Researcher: The target is a plastid lipid-associated protein/fibrillin conserved domain-containing protein.

Target sequence: MTYSEARLSLLQEARSAQVSLLALQPLITKLQGFWQPPTSESEMAKQLDGVWELLYTSKPALERSGLDTLPGLERGRTYQAIESASGRVFNLADLAGPFGLKTTILVQAKFTLSNIRRICVQFERTAVVTGAIADYGSPAEAIRAIDRGAGWGVRLATDSFGTVDTLYVDEEVRIGLGNRGTLFVLSRAA

Starting minibinder: EDEQSFRLKLPNGDEFRVDAKIGDDGISITIKQISSKKKGYNKKYYKFLIKFMLIIVYLIFLFQ

In silico complex, binder last:
Amino acid sequence: MTYSEARLSLLQEARSAQVSLLALQPLITKLQGFWQPPTSESEMAKQLDGVWELLYTSKPALERSGLDTLPGLERGRTYQAIESASGRVFNLADLAGPFGLKTTILVQAKFTLSNIRRICVQFERTAVVTGAIADYGSPAEAIRAIDRGAGWGVRLATDSFGTVDTLYVDEEVRIGLGNRGTLFVLSRAA
Amino acid sequence: EDEQSFRLKLPNGDEFRVDAKIGDDGISITIKQISSKKKGYNKKYYKFLIKFMLIIVYLIFLFQ
Repeated sequence: MTYSEARLSLLQEARSAQVSLLALQPLITKLQGFWQPPTSESEMAKQLDGVWELLYTSKPALERSGLDTLPGLERGRTYQAIESASGRVFNLADLAGPFGLKTTILVQAKFTLSNIRRICVQFERTAVVTGAIADYGSPAEAIRAIDRGAGWGVRLATDSFGTVDTLYVDEEVRIGLGNRGTLFVLSRAA
Repeated sequence: EDEQSFRLKLPNGDEFRVDAKIGDDGISITIKQISSKKKGYNKKYYKFLIKFMLIIVYLIFLFQ
């Protein structure tokens, strides 16, 4: 199996309605065998930078809680956007708003690398804006609208932070492992 | 242990504390209103705010 075949197979599995961690694991291992990770944090930050669409999350605590099935959450429209130059990361989703209006909701965190593998995030803010992500054209445009004052934003007064280890990243695919055991597969969004 | 807590103050002055703890049966979430209440209680308003706070918890834990 070539590198290109392994990446294609991983993306096909991650997008499948029948996706499972058991099916993903050998493909992840294969990609890690081809991977030549960056040798500097600066280069890793460049590879992480951009908008990532969530394809798969193992989310063991979320599944047991039912939070992943809340009414109004749009399947396949969850993103993580990383702005490495400004040290910001955003988790974004579409949500049904008041009176049936579509909205974009996000949480914003400070983003740093503690080493080449480990991302630290410290959550600081949530924001909501009218319109689905697609109505802005992209998650990046939705974030820009919020930065220009669309909608409303609220400070999260918290000391809480999380970590994510990068298991694999390239121009198209990112695989991560959260500090609470969530394994996730993302594809780079245009 | 595996607990995250945050406060939210909404533009209308309502303030909430959210505590989310990861345990063996998933995430236990406690939501408390901690600021002075407004007159009148709207059940649909409260249900909608709880949903927003649960979505915030979801987005916080999504990659953890």

Modeller: All the structures and binding outcomes here are computed predictions, not measurements.

Researcher: What does Phe6Met/Ile27Tyr/Leu59Asn do to the binder?

Modeller: It ranks worse than the starting design. In the binder's helix, Leu59 lies against target Asn91, Ile105, Leu106 and Val107, while asparagine keeps only Ile105 and Val107. A polar amide probably suits this greasy patch poorly. However, the pose also shifts, Met6 trades target Leu156 for Ser160, and Tyr27 reaches target Pro60, so no single change takes the blame.

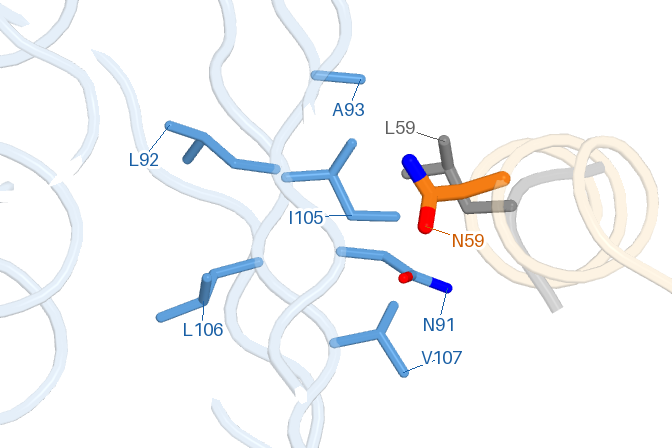
Binder Leu59Asn, old side chain gray and new orange, with target residues including Asn91, Ile105 and Val107 in blue. The close-ups each come from a single predicted structure, whose polar contacts are dashed; the text counts only contacts that most of the models share.

Researcher: How about Phe6Arg/Lys9Leu, in the first strand?

Modeller: That is expected to hurt. Binder Phe6 rests on target Leu156, whereas arginine hydrogen-bonds to target Ser160, apparently a poor exchange for a nonpolar contact. Position 9 only grazes the target with either residue. The binder shifts, and its Leu10 and Pro11 leave target Trp152.

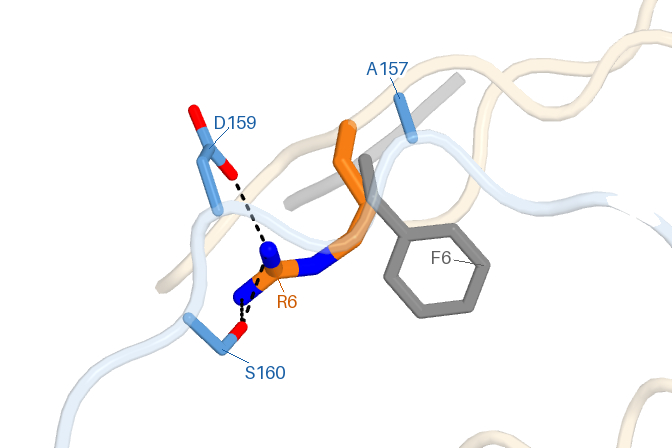
Binder Phe6Arg near target Ala157, Asp159 and Ser160, with the old binder overlaid on the new pose.

Researcher: And Gly23Val/Ile56Ser/Phe63Asp?

Modeller: It ranks far worse, with no reliable placement on the target. Beforehand, binder Gly23 has no steady contact, Ile56 meets target Thr126, and Phe63 sits among target Leu54, Gln80, Asn91, Phe184 and Leu186. Putting a charge into that largely hydrophobic pocket is a plausible cause.

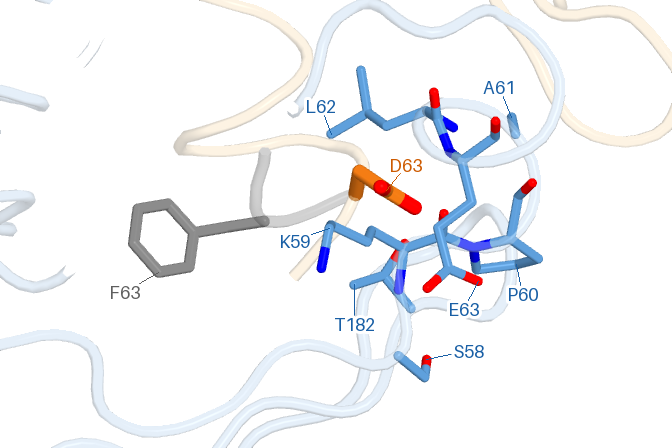
Binder Phe63Asp, overlaid on the earlier pose, near target Lys59, Leu62 and Thr182.

Researcher: What happens with Ser5Ile/Ile56Thr/Ile60Thr?

Modeller: This variant ranks far better and becomes the working design. Binder Thr56 keeps isoleucine's contact with target Thr126, adds a hydrogen bond to it, and reaches target Val107 and Leu156. Binder Thr60 retains target Phe123 and also meets Val107. Threonine may fit because it offers a hydroxyl while keeping a methyl for packing.

In the strand, position 5 moves its backbone bonding from target Thr158 and Ser160 to Asp159, and binder Lys9 gains a backbone bond with target Arg155, despite their like charges. The three changes share the credit.

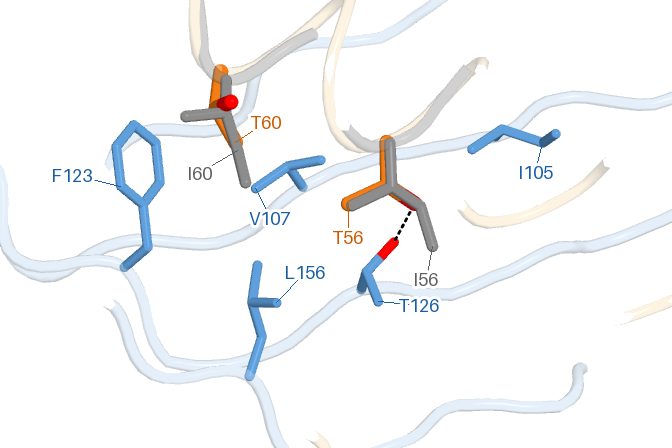
Binder Ile56Thr/Ile60Thr beside target Val107, Phe123, Thr126 and Leu156.

Researcher: From there, what about Gln4Arg/Ile5Val/Leu59Arg?

Modeller: It is expected to hurt badly, and the binder's placement becomes uncertain. In the working design, Gln4 touches target Thr158, Ile5 pairs with target Asp159, and Leu59 nestles against target Ala93, Ile105 and Val107. Arginine is probably too long and too charged for leucine's site.

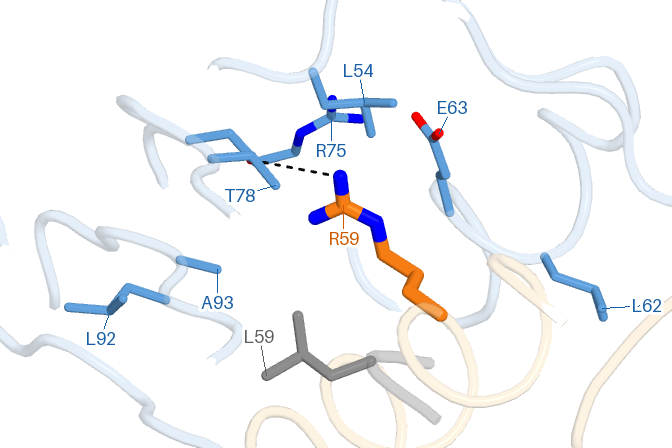
Binder Leu59Arg with target residues including Leu62, Arg75, Thr78 and Ala93.

Researcher: How does Lys9Ile/Phe52His/Phe63Pro compare?

Modeller: It ranks worse. Binder Ile9 keeps the backbone bond to target Arg155 and removes the like-charge pairing. But His52 holds only target Ile105 and Val128, where phenylalanine also covers Thr126, Ala127 and Trp152, and Pro63 merely skims the pocket that Phe63 fills. The lost aromatic packing seems to outweigh any relief at position 9.

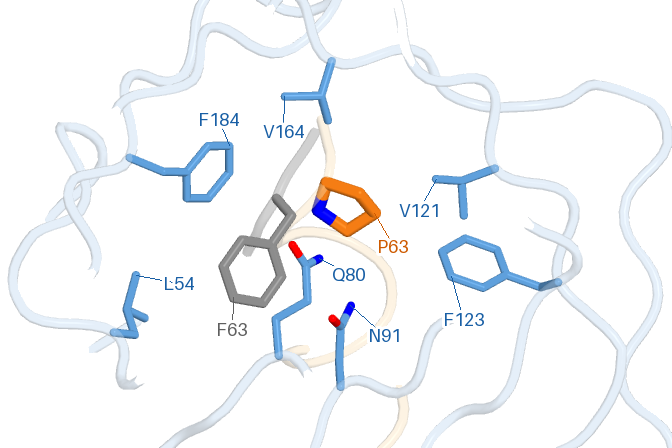
Binder Phe63Pro among target Leu54, Gln80, Asn91 and Phe184.

Researcher: What about Glu1Met/Phe6Tyr?

Modeller: This is expected to help, and both changes join the working design. Position 1 has no steady target contact either way, and Tyr6 lies on target Leu156 and Thr158 just as phenylalanine does. Elsewhere, binder Gln4 gains a hydrogen bond to target Arg180, and Leu8 meets target Val154. The strand may sit better, but the changed residues' own contacts don't explain the gain.

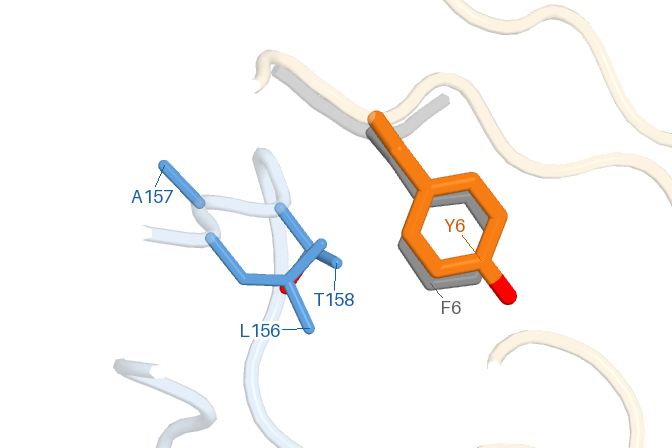
Binder Phe6Tyr alongside target Leu156, Ala157 and Thr158.

Researcher: And Tyr45Gln/Phe52Val, in the helix?

Modeller: The pair ranks worse. Position 45 gives up only a faint touch on target Trp152. Binder Phe52 spans target Ile105, Thr126, Ala127, Val128 and Trp152, of which valine keeps just Val128, suggesting that this broad surface needs a large side chain. Binder Phe48 also loses target Trp152.

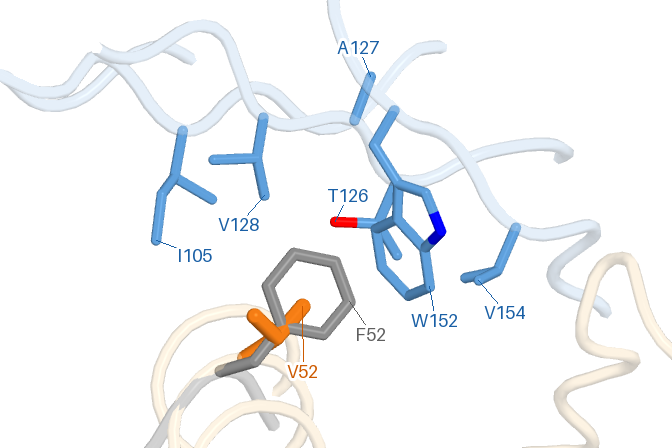
Binder Phe52Val with target Ile105, Thr126, Val128 and Trp152.

Researcher: What does Asp25Trp/Ile27Leu do?

Modeller: It is expected to hurt a great deal. Binder Asp25 brushes target Arg64, while tryptophan finds no steady partner. Position 27 keeps target Ser65 but trades Leu62 for Leu67. These modest differences hardly explain so large a drop, though the salt bridge from binder Asp2 to target Lys59 also goes, and binder Gln4 and Tyr6 leave target Thr158.

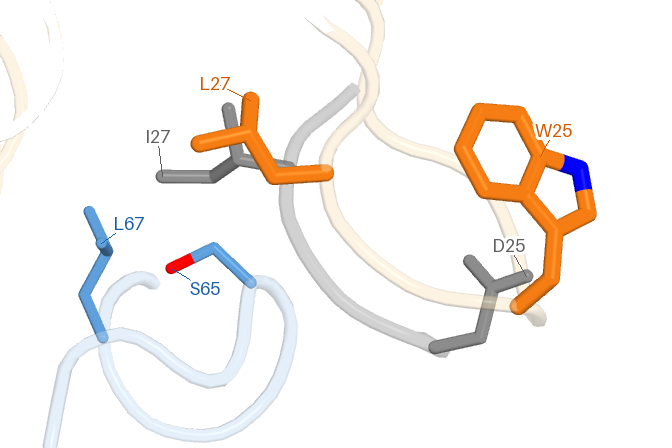
Binder Asp25Trp/Ile27Leu with target Ser65 and Leu67, the old binder overlaid on the new pose.

Researcher: How does Leu59Ile/Phe63Leu/Gln64Ala fare?

Modeller: It ranks worse. Binder Ile59 keeps target Ala93 and Val107 but loses Asn91, Leu92 and Ile105. Leucine at 63 no longer reaches target Leu54 or Leu186. Binder Gln64 bonds to the target backbone from Asn179 through Gly181, whereas alanine holds only Arg180. Positions 59 and 63 both stay hydrophobic, so shape probably matters too.

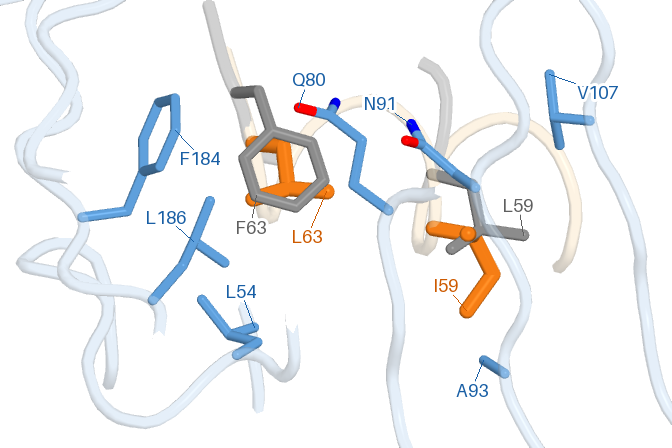
Binder Leu59Ile/Phe63Leu among target Leu54, Asn91, Ala93, Val107 and Phe184.

Researcher: What about Leu8Lys/Leu10Val/Leu62Asp?

Modeller: That variant ranks far worse, and the pose shifts. Binder Leu8 and Leu10 both rest on target Val154; lysine moves to target Trp152, and valine makes no steady contact. Binder Asp62 keeps target Leu54 and Thr57, loses Thr78, and forms a salt bridge with Arg75. That bridge apparently cannot repay the disturbed strand packing and the lost salt bridges of binder Asp2.

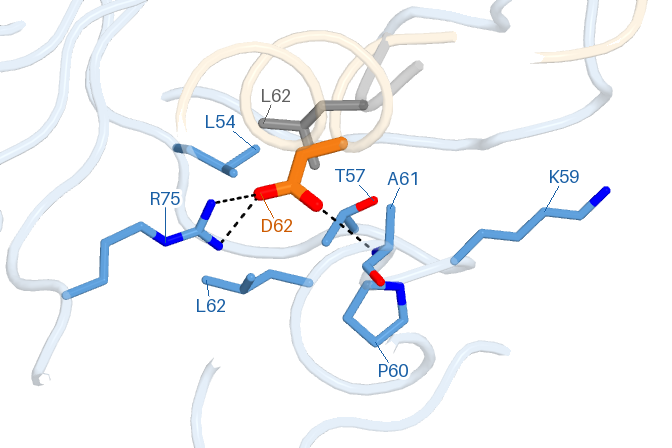
Binder Leu62Asp near target Leu54, Thr57, Ala61 and Arg75.

Researcher: And Gly23Val/Ile27Leu/Phe63Gln?

Modeller: It is expected to hurt severely, leaving no trustworthy pose. In the working design, Gly23 grazes target Ala61, Ile27 meets target Leu62 and Ser65, and Phe63 fills its pocket. A polar replacement for that ring may be costly even without a charge, but the other two changes also appear in earlier variants that rank far worse.

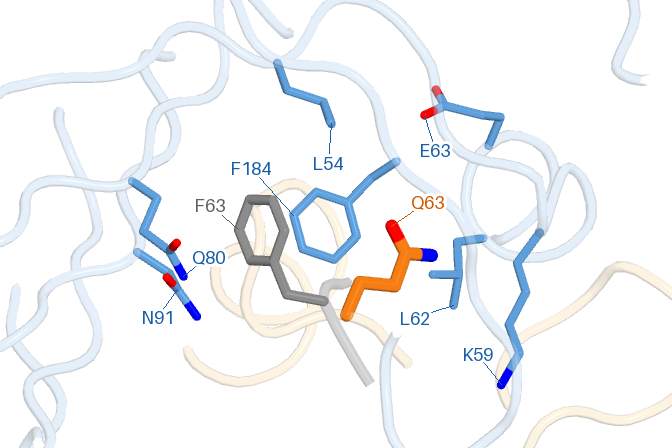
Binder Phe63Gln, overlaid on the earlier pose, with target Leu54, Gln80, Asn91 and Phe184.

Researcher: What comes of Leu8Gln/Leu59Ala?

Modeller: It ranks far worse. Binder Gln8 still touches target Val154, as leucine does. Binder Ala59 keeps the backbone hydrogen bond to target Asn91 but loses all of leucine's packing. A methyl likely leaves that site underfilled, though the added polarity at position 8 may contribute.

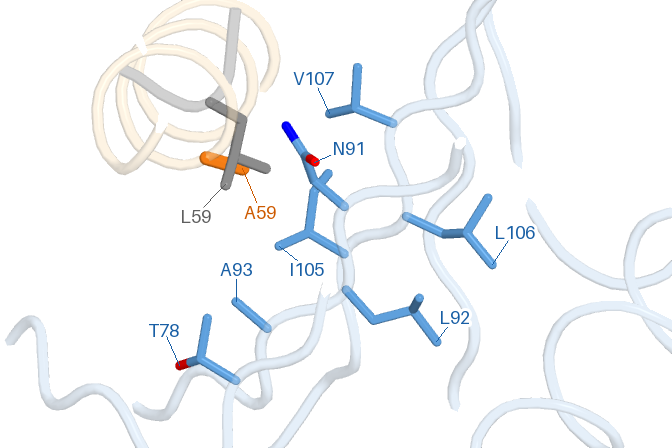
Binder Leu59Ala with target Asn91, Ala93, Ile105 and Val107.

Researcher: How about Ile27Leu/Phe48Leu/Lys51Gln?

Modeller: This is expected to hurt. Binder Leu27 loses target Leu62 and only brushes Ser65. Position 48 lets go of target Trp152, and position 51 keeps target Leu70 but not Pro71. Each change trims some contact, and the losses may add up.

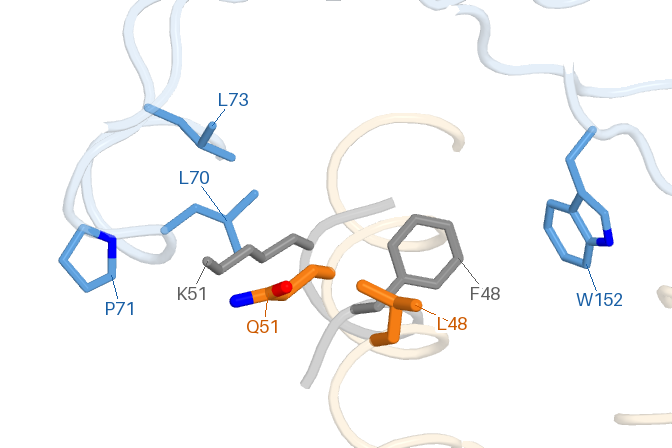
Binder Phe48Leu/Lys51Gln near target Leu70, Pro71, Leu73 and Trp152.

Researcher: What does Asp2Glu/Leu54Lys/Leu62Val do?

Modeller: It ranks about the same, so the working design stays. Binder Glu2 keeps the salt bridge with target Arg180 but not Lys59. Position 54 goes from grazing target Leu67 to resting on Thr69. Valine at 62 makes only light contacts, where leucine sits against target Leu54, Thr57 and Thr78. New contacts from binder Ile27 and Tyr58 may compensate.

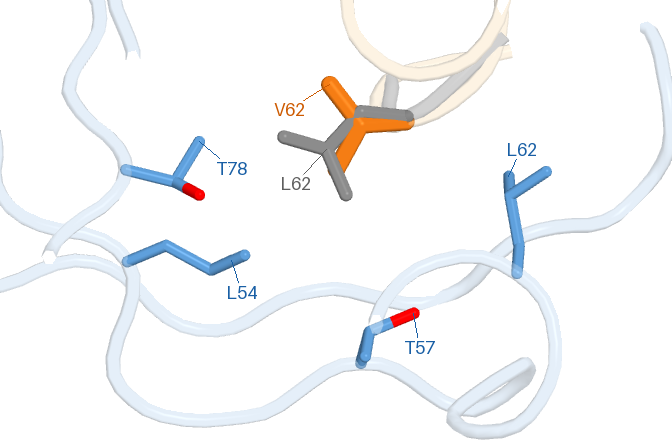
Binder Leu62Val beside target Leu54, Thr57, Leu62 and Thr78.

Researcher: Which design is best overall?

Modeller: The one carrying Glu1Met/Ser5Ile/Phe6Tyr/Ile56Thr/Ile60Thr. It ranks far better than the start, and its interface is predicted with confidence.

Final sequence: MDEQIYRLKLPNGDEFRVDAKIGDDGISITIKQISSKKKGYNKKYYKFLIKFMLITVYLTFLFQ

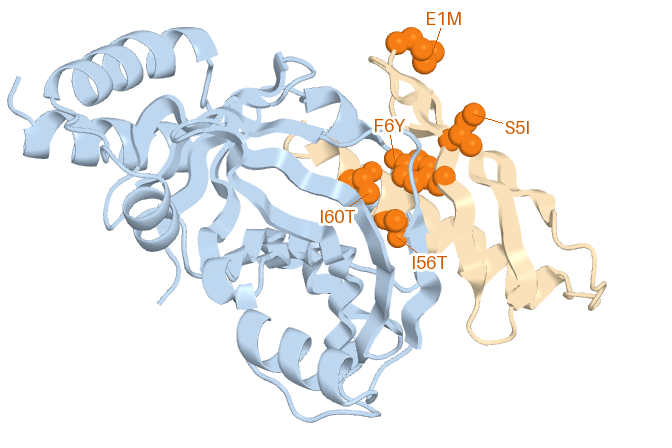
The whole final complex, target pale blue and binder pale orange, with side chains that differ from the start as orange spheres.

Researcher: So what does this target want from a binder?

Modeller: The predictions favor a helix and tail with well-fitted hydrophobic side chains: Phe52 across target Ile105, Val128 and Trp152, Leu59 against target Ala93 and Val107, and Phe63 among target Leu54, Phe184 and Leu186. Smaller, partly polar threonines suit binder positions 56 and 60, and Gln64 ties the tail to the target loop around Arg180.

They also favor a binder strand paired with the backbone of target Arg155 and Ala157, with an aromatic ring at 6, leucines at 8 and 10 over target Val154, and an acid at 2 near target Arg180. Isoleucine is preferred at binder position 27, while 62 appears to tolerate valine.

They disfavor polar, charged or smaller residues at binder positions 52, 59 and 63, and even similar hydrophobic replacements deserve caution. Since every variant combines changes, these preferences remain inferences from the overall pattern.